# Shaping a minibinder against an HD domain protein

A phenylalanine projects from a helix of the target, an HD domain protein from Eubacteriales, and the helices of a 76-residue minibinder gather around its ring. Nearby lie tyrosines and loops bearing histidines and glutamates.

Target sequence: MIEAITLKMIQHSQGNRHDIQHFLKVWVYARTIGLAEKLNDEKQKILEIAALCHDIACPFCRQKDGRALGEDQEREGAKMIPAFLAEFNLTPGEIERIAYLVGHHHHPESIDDLDYQILIEADYLVNADEAGYELNAIVVFGKPFFRTTTGKQILKEMYFKEGAQ

Starting binder: MTESDLTDEELAALEKLDKAIGSGGRYTFGVSLAKTRKFNDDFLRRRNYSPRTARRVWLVFRRRVLRYRRRRRRRR

Here is the predicted structure of the unmutated complex.
């Protein structure tokens, strides 16, 4: 199932290699954190699918407005999820949760469960590197919202060890 | 104040600040408004922007910061 959803997301990305690399990295971080935090199988499945699909609206928002703005992307993405995932063997409750995560993945204060927390940590790790967030900004704004032991350790290894840049 | 009130230089400064913090400022939720303003001012000062530019950028950026806080929930 995950491999089929991954291939559908790659096709959906319309040749945008940056978008493809982005959601693959978010998926690997989210999978790694979820497994290390011992997330149950149902939540792990929801998390990994949400990570792959979280930016589903980027191609749509760029076609419509010439860019993908965070709030518009979340809103449009949540609407796209049910039809996008309808062909896969997912329950309505699973699809609803994935749509919720996609629609809120940029709101760390709306975190209501560990799957949501892990998704936001994974997305931050990828965005911080891709966009070149300043280390001082990571210390001030990023570090305080990390909650998982695994996510904190990854952030520390990447940015706060002696010799890291 | 809104982005349309900023000069091109001030908009470029705001964009640099936004890129450094990430994602339109949504990650500022867990940090006091005072600490967020201090970061804004220090960030732009280090890049040789004037105190006036830093303040005008802050007035626009502050609106984004407050919007995320107000939108998210009722008091728990």
């Amino acid at each position: 199932m995950i491999e089929a959803i991954t291939l559908k997301m790659i096709q959906h990305s319309q040749g945008n290699r940056h978008d493809i690399q982005h959601f693959l990295k978010v998926w690997v971080y989210a999978r790694t954190i979820g497994l290390a935090e011992k997330l149950n199988d149902e939540k792990q499945k929801i998390l990994e699918i949400a990570a792959l699909c979280h930016d589903i609206a980027c191609p749509f928002c760029r076609q419509k407005d010439g860019r993908a703005l965070g709030e518009d992307q979340e809103r449009e993405g949540a609407k796209m999820i049910p039809a996008f995932l309808a062909e896969f063997n997912l329950t309505p409750g699973e699809i609803e949760r994935i749509a919720y995560l996609v629609g809120h993945h940029h709101h760390p204060e709306s975190i209501d469960d560990l799957d949501y927390q892990i998704l936001i940590e994974a997305d931050y790790l990828v965005n911080a590197d891709e966009a070149g967030y300043e280390l001082n900004a990571i210390v001030v704004f990023g570090k305080p919202f990390f909650r998982t032991t695994t996510g904190k350790q990854i952030l520390k290894e990447m940015y706060f060890k002696e010799g890291a840049q | 104040m809104t982005e349309s009130d900023l000069t091109d230089e001030e908009l470029a400064a705001l964009e640099k600040l936004d890129k450094a913090i990430g994602s339109g400022g949504r990650y500022t939720f867990g940090v006091s408004l005072a600490k967020t303003r201090k970061f804004n001012d220090d960030f732009l000062r280090r890049r040789n922007y004037s105190p006036r530019t830093a303040r005008r950028v802050w007035l626009v950026f502050r609106r984004r910061v407050l919007r995320y806080r107000r939108r998210r929930r009722r008091r728990r």

That phenylalanine is the target's Phe141. Every structure and outcome here is computed rather than measured, with each effect judged from a predicted interface. All replacements are in the binder, and each mutant is compared with the reference, the best design so far.

## 1. Phe39 to Asn

What happens when Phe39, in helix 3, becomes a small, polar Asn?

Result: The mutant ranks far lower. Phe39 rests against the target's Asn136, Ala137 and Phe141, whereas with Asn the binder cannot be placed reliably. The ring probably supplies nonpolar surface that a short amide cannot.

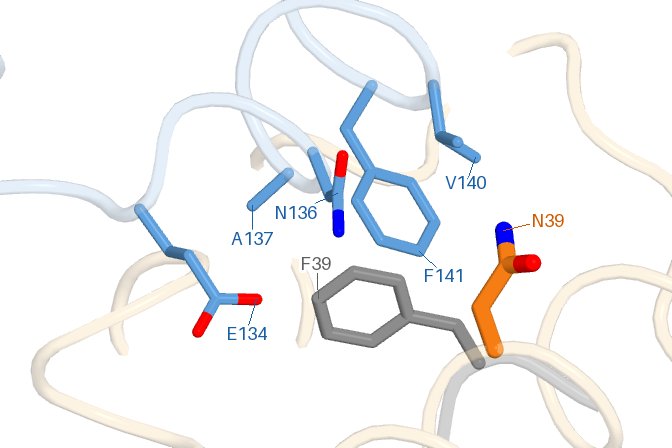
Phe39 to Asn is overlaid on the earlier pose, with the old side chain gray, the new one orange and target residues, including Asn136, Ala137 and Phe141, blue. In every panel, a dashed line is a polar contact in that particular model; only those that persist from model to model count as bonds in the text.

## 2. Lys19 to Arg

Does it matter whether Lys or Arg carries the positive charge at position 19 of helix 1?

Result: Predicted affinity is about the same, and the reference stays. Either side chain only grazes the target's Ala131 and Tyr133, so there seems little to gain or lose.

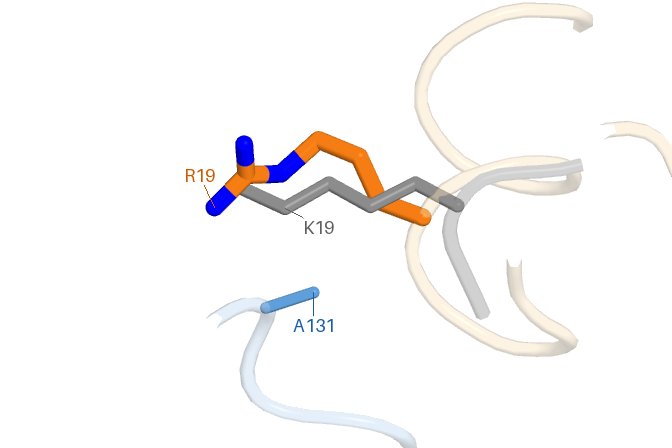
Lys19 to Arg is shown beside the target's Ala131.

## 3. Arg72 to Asn

How does the design respond to Arg72 to Asn, which removes a charge from helix 4?

Result: The ranking hardly moves, so Arg72 is kept. Asn lies against the target's Glu109 as Arg does, and the binder's Phe39 adds contact with target Val140. Arg72 forms no salt bridge here, which may be why its charge is dispensable.

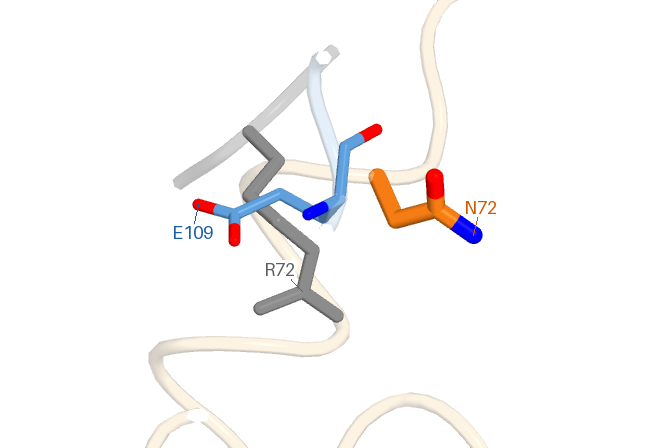
Arg72 to Asn appears near the target's Glu109, with the old binder overlaid on the new pose.

## 4. Phe43 to Arg and Arg72 to Lys

What comes of pairing Phe43 to Arg in helix 3 with Arg72 to Lys in helix 4?

Result: The pair brings a predicted loss. In the reference, Phe43 touches the target's Glu134 and Arg72 its Glu109. An Arg near Glu134 looks attractive on paper, but the mutant has no dependable pose, and this comparison alone cannot separate the replacements.

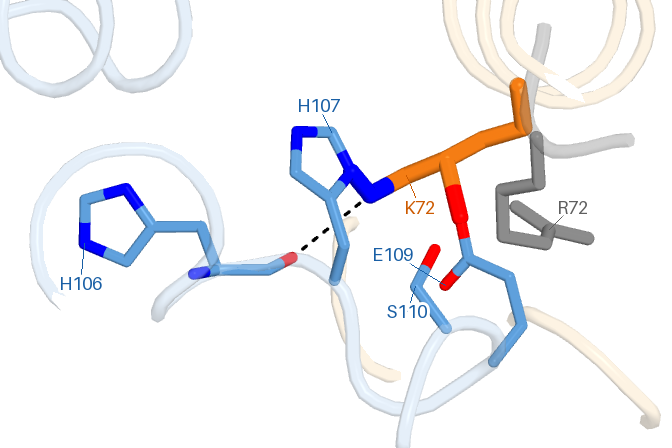
Arg72 to Lys is shown with the target's His106, His107, Glu109 and Ser110.

## 5. Arg72 to Lys and Arg76 to Lys

What if Arg72 to Lys comes instead with Arg76 to Lys, at the end of the chain?

Result: This mutant ranks about level with the reference, which stays. Lys72 only brushes the target's Glu109, and position 76 has no lasting contact either way. Since Lys72 is tolerated here, Phe43 to Arg is the likelier cause of the previous loss.

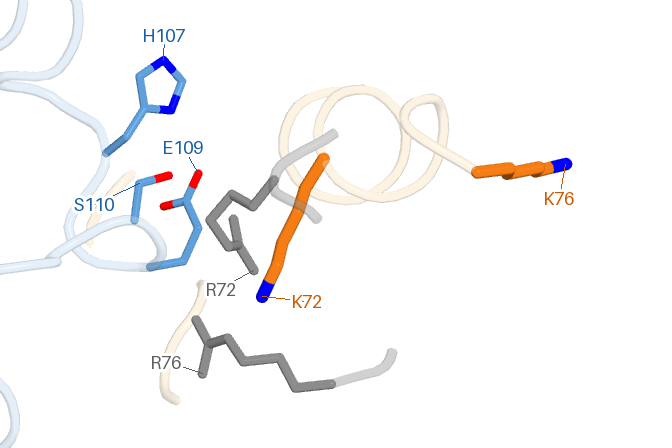
Arg72 to Lys and Arg76 to Lys are drawn with the target's His107, Glu109 and Ser110.

## 6. Arg67 to Met

Is anything altered by Arg67 to Met, a nonpolar replacement in helix 4?

Result: The change is computed to be neutral and is not kept. Neither side chain engages the target consistently.

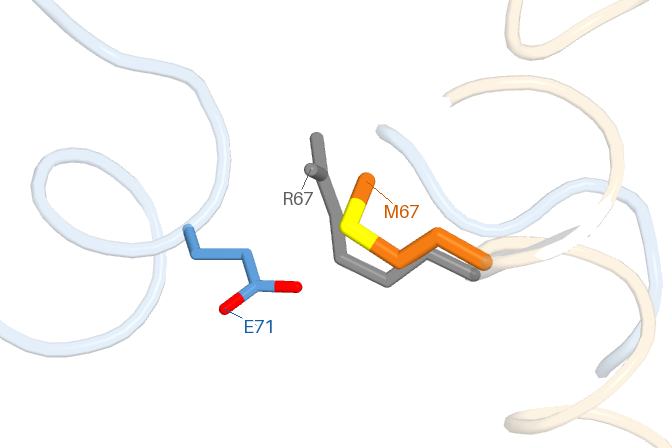
Arg67 to Met is shown with the target's Glu71.

## 7. Ser23 to Met

How does Ser23 to Met fare, trading a hydroxyl in helix 2 for a long, flexible side chain?

Result: Predicted affinity is higher, and this mutant becomes the reference. Ser23 hydrogen-bonds to the target's Tyr133, while Met instead settles against its His106. The binder's Arg26 also gains a hydrogen bond to target His107. Added reach and nonpolar surface appear to outweigh the lost bond.

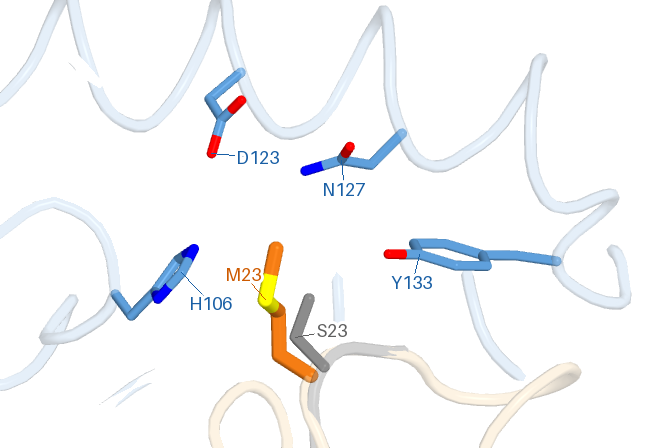
Ser23 to Met is shown among the target's His106, Asp123, Asn127 and Tyr133.

## 8. Tyr27 to Phe

What follows from Tyr27 to Phe, which removes the hydroxyl from a ring in helix 2?

Result: The mutant ranks lower. Tyr27 lies against the target's Tyr124, Tyr133 and Phe145; Phe leaves Tyr133 and adds Pro108, Ile120 and Phe141. The binder's Met23 moves from target His106 to Tyr124 and Tyr133, and binder Ala20 loses its backbone hydrogen bond with target Glu134. In this setting, the rearrangement may cost more than the new packing returns.

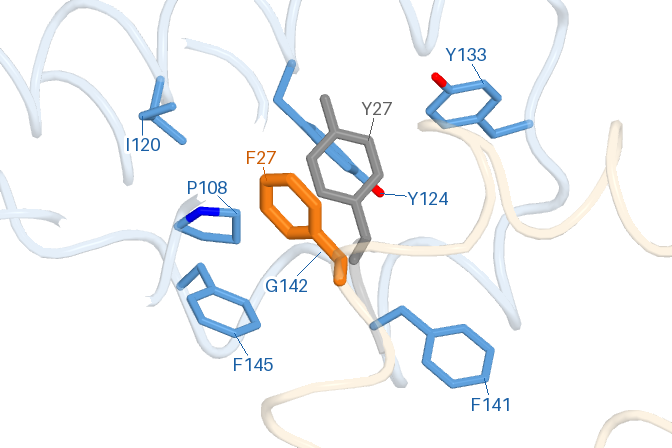
Tyr27 to Phe is shown among the target's Pro108, Ile120, Tyr124, Tyr133, Phe141 and Phe145.

## 9. Lys19 to Leu, Phe39 to Leu and Tyr68 to Glu

What is the joint effect of Lys19 to Leu, Phe39 to Leu and Tyr68 to Glu, in helices 1, 3 and 4?

Result: There is a large predicted loss, and the binder's placement becomes uncertain. Lys19 and Tyr68 have little or no contact in the reference, so suspicion falls on removing the Phe39 ring from the target's Phe141. That fits the earlier Asn mutant, though the other replacements may contribute.

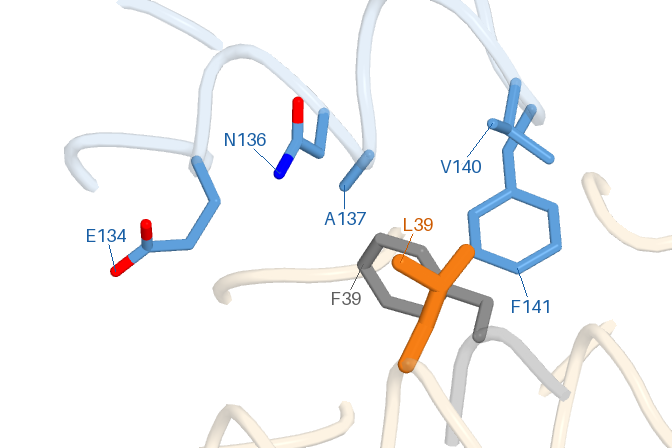
Phe39 to Leu is drawn with the target's Asn136, Ala137, Val140 and Phe141.

## 10. Gly25 to Leu

Where does Gly25 to Leu, which adds a side chain to helix 2, leave the design?

Result: Predicted affinity is lower. Position 25 makes no persistent contact in either form, but its neighbors adjust: Met23 moves from the target's His106 to Tyr133, Tyr27 from the target's Tyr133 to Phe141, and Arg26 switches a hydrogen bond from target His107 to His106. The cost is presumably indirect.

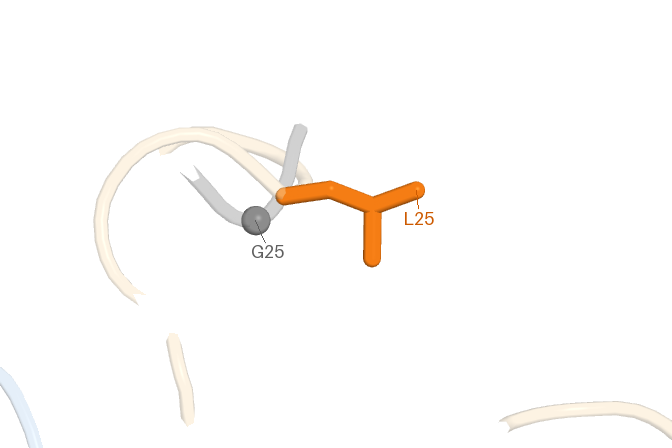
Gly25 to Leu is shown with no target residue near enough to draw.

## 11. Ala20 to Gly

Does Ala20 to Gly, removing a methyl group from helix 1, make a difference?

Result: The ranking is essentially unchanged, and Ala20 stays. The hydrogen bond to the target's Glu134 joins backbone to backbone, so Gly makes it too. The binder's Tyr27 also picks up contact with target Pro108.

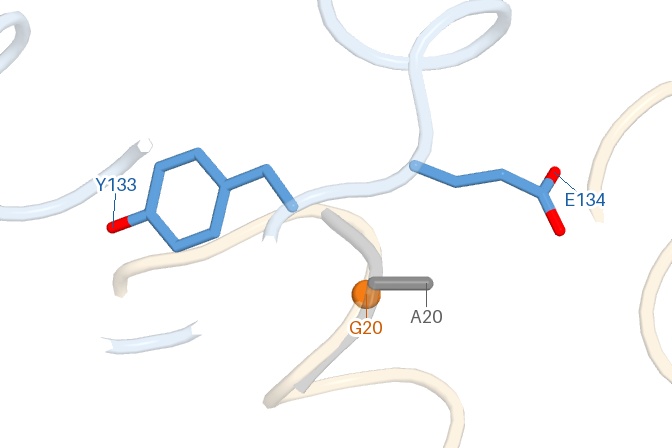
Ala20 to Gly appears beside the target's Tyr133 and Glu134.

## 12. Arg26 to Asp, Phe43 to Tyr and Arg47 to Lys

What happens when Arg26 to Asp in helix 2 joins Phe43 to Tyr and Arg47 to Lys in helix 3?

Result: The combination is computed to be unfavorable. Arg26 forms a salt bridge with the target's Glu74 and hydrogen bonds with its His106 and His107, all of which Asp gives up. Lys47 drops the salt bridge to target Glu134, while Tyr43 still touches that residue. Lost charge pairing is a plausible cause, though no replacement is tested alone.

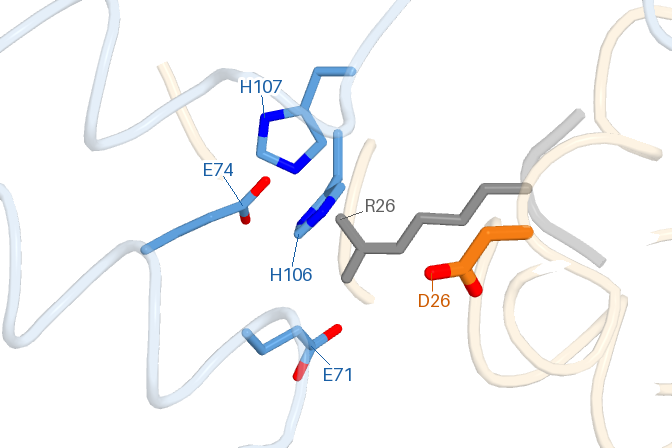
Arg26 to Asp is shown with the target's Glu71, Glu74, His106 and His107.

## 13. Met23 to Phe, Tyr27 to Phe and Thr28 to Val

How does a more hydrophobic helix 2 perform, with Met23 to Phe, Tyr27 to Phe and Thr28 to Val?

Result: It ranks far lower. Phe23 meets the target's Asn127 instead of His106, Phe27 repeats its contacts from mutant 8, and Val28 stays against target Phe141. The binder's Ala20 again loses its bond with target Glu134. The loss exceeds that of Phe27 alone, suggesting a further cost from the rigid ring at 23, from Val28, or from both.

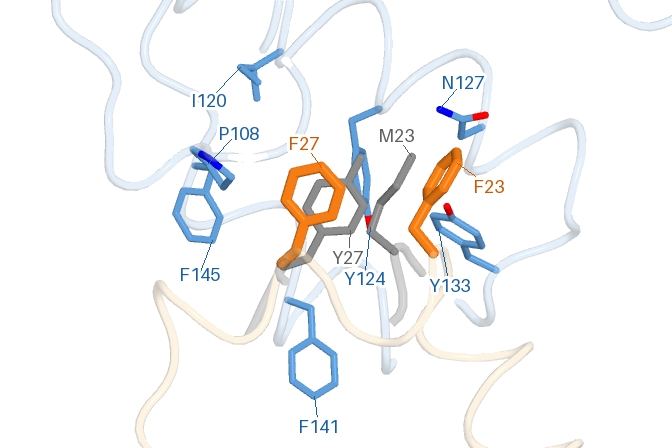
Tyr27 to Phe and Met23 to Phe are drawn with target residues including Tyr124, Asn127, Tyr133 and Phe145.

## 14. Phe29 to Tyr and Arg71 to Met

What do Phe29 to Tyr in helix 2 and Arg71 to Met in helix 4 do together?

Result: They give a predicted loss. Tyr29 touches the target's Glu109 as Phe does. Met71 lies against target His107 and Glu109 but cannot keep the salt bridge from Arg71 to target Glu71. That may explain the outcome, along with the binder's Ala20 and Arg72 parting from target Glu134 and Glu109, respectively.

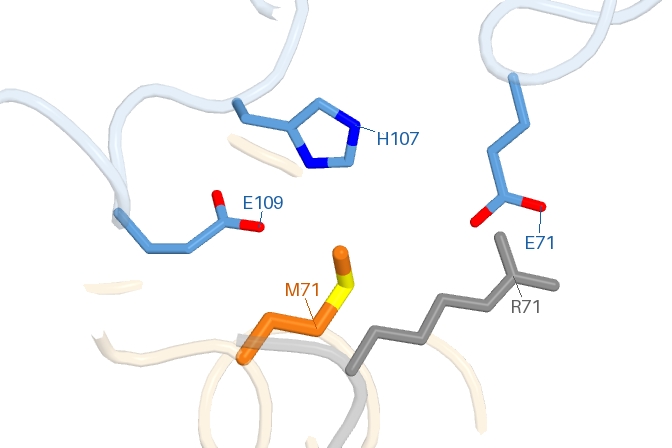
The binder's Arg71 to Met is shown with the target's Glu71, His107 and Glu109.

## 15. Tyr27 to Trp and Phe43 to Tyr

How does the interface take two aromatic exchanges, Tyr27 to Trp and Phe43 to Tyr?

Result: The mutant ranks higher, and both replacements enter the reference. Trp27 keeps the contacts with the target's Tyr124, Tyr133 and Phe145 and adds a hydrogen bond to Tyr133. Tyr43 rests on target Glu134 as Phe does. The larger ring at 27 is a plausible but unproven source of the gain, which comes despite losses that include the salt bridge from binder Arg46 to Glu134.

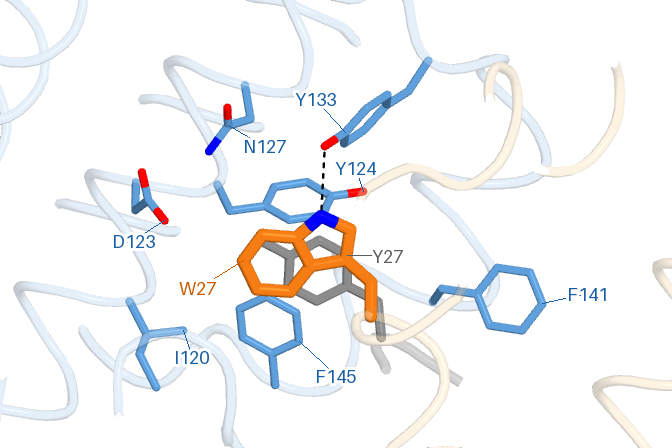
Tyr27 to Trp is shown among target residues including Tyr124, Tyr133, Phe141 and Phe145.

## 16. Trp27 to Phe, Gly30 to Leu and Tyr68 to Arg

What comes of Trp27 to Phe and Gly30 to Leu in helix 2, together with Tyr68 to Arg in helix 4?

Result: There is a predicted gain, and all three are carried forward. The pose shifts, with Phe27 against the target's Pro108, Ile120, Tyr124, Gly142 and Phe145. Leu30 reaches target Pro144 and Phe145, where Gly has no lasting contact. Tyr68 only skims target His107, but Arg forms a salt bridge with the target's Glu109 and a hydrogen bond to its His106 backbone.

The binder's Met23 gains target Asp123, Tyr124 and Tyr133, while its Ala20 and Tyr43 leave target Glu134. Since Phe27 alone ranks below Tyr, its value probably depends on the accompanying replacements.

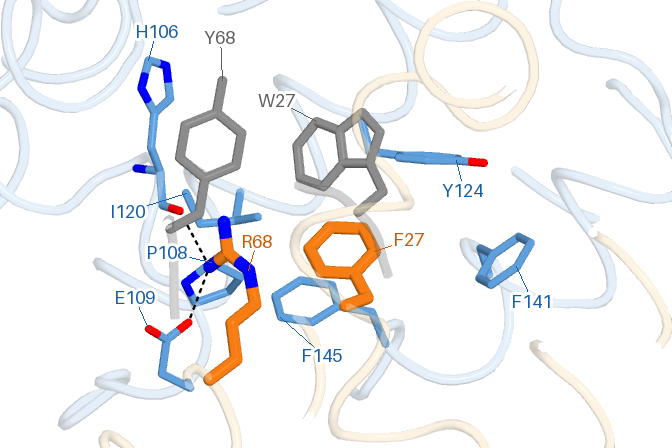
Trp27 to Phe and Tyr68 to Arg are drawn with target residues including His106, Glu109, Ile120, Tyr124 and Phe145.

## 17. Thr36 to Ile

What is the effect of Thr36 to Ile, which swaps one branched side chain for another in helix 3?

Result: The replacement is computed to be favorable and joins the reference. Both residues touch the target's Phe141, but Ile offers hydrocarbon in place of a hydroxyl, likely a better match for the ring. The binder's Val31 loses its own contact with Phe141.

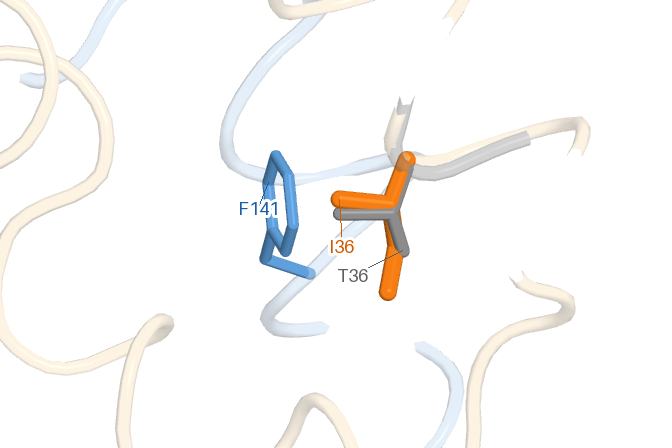
Thr36 to Ile is shown beside the target's Phe141.

## 18. Phe29 to Ala, Val31 to Ala and Arg75 to Lys

How does the design fare with Phe29 to Ala in helix 2, Val31 to Ala in the following loop and Arg75 to Lys in helix 4?

Result: Predicted affinity is far lower. Phe29 covers the target's Pro108 and Glu109, whereas Ala merely grazes its Phe145. Position 31 moves from target Val140 to Phe141, and Lys75 scarcely reaches target His104. The pose shifts, separating binder Met23 from target Asp123 and breaking the salt bridge from binder Arg68 to Glu109. Bulk at 29, 31 or both probably helps seat the binder.

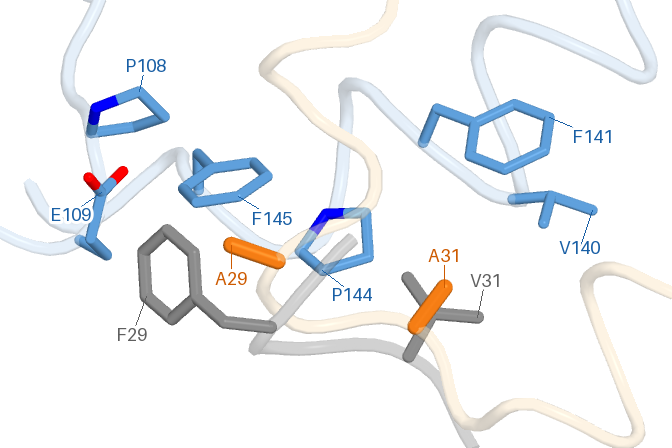
Val31 to Ala and Phe29 to Ala are drawn with the target's Pro108, Glu109, Val140, Phe141 and Phe145.

## What this target wants from a binder

The best design overall is mutant 17, which ranks far higher than the start. It carries Ser23 to Met, Tyr27 to Phe, Gly30 to Leu, Thr36 to Ile, Phe43 to Tyr and Tyr68 to Arg.

Final binder: MTESDLTDEELAALEKLDKAIGMGGRFTFLVSLAKIRKFNDDYLRRRNYSPRTARRVWLVFRRRVLRRRRRRRRRR

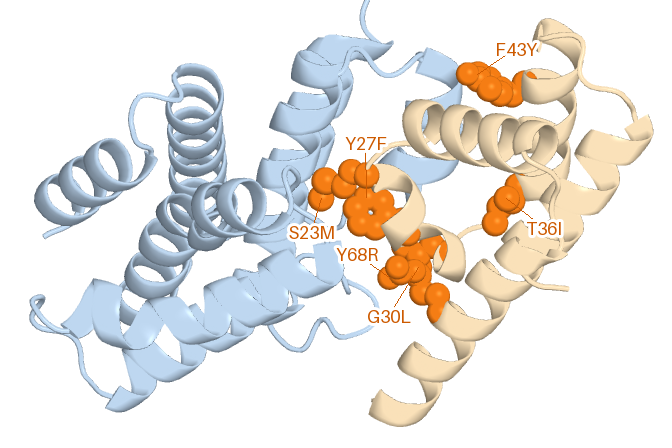
The whole final complex is shown with the target pale blue, the binder pale orange and the side chains that differ from the start as orange spheres.

The predictions favor a largely nonpolar surround for the target's Phe141, built from the binder's Phe39 and Ile36 alongside Ile21 and Thr28. Along binder helix 2, they favor a flexible Met at 23 and an aromatic ring at 27, both against target Tyr124, with Leu30 reaching target Pro144 and Phe145. Which ring suits position 27 appears to depend on the residues around it.

Around this core, the favored design meets acidic target residues with arginines: binder Arg26 pairs with Asp123, Arg46 and Arg47 with Glu134, and Arg68 and Arg71 with Glu109.

The predictions disfavor losing the binder's ring at 39 and adding Leu at 25. Less certainly, because the evidence comes from combined replacements, they also argue against Phe at 23, Arg at 43, shrinking 29 and 31, and giving up the salt-bridging arginines at 26, 47 and 71.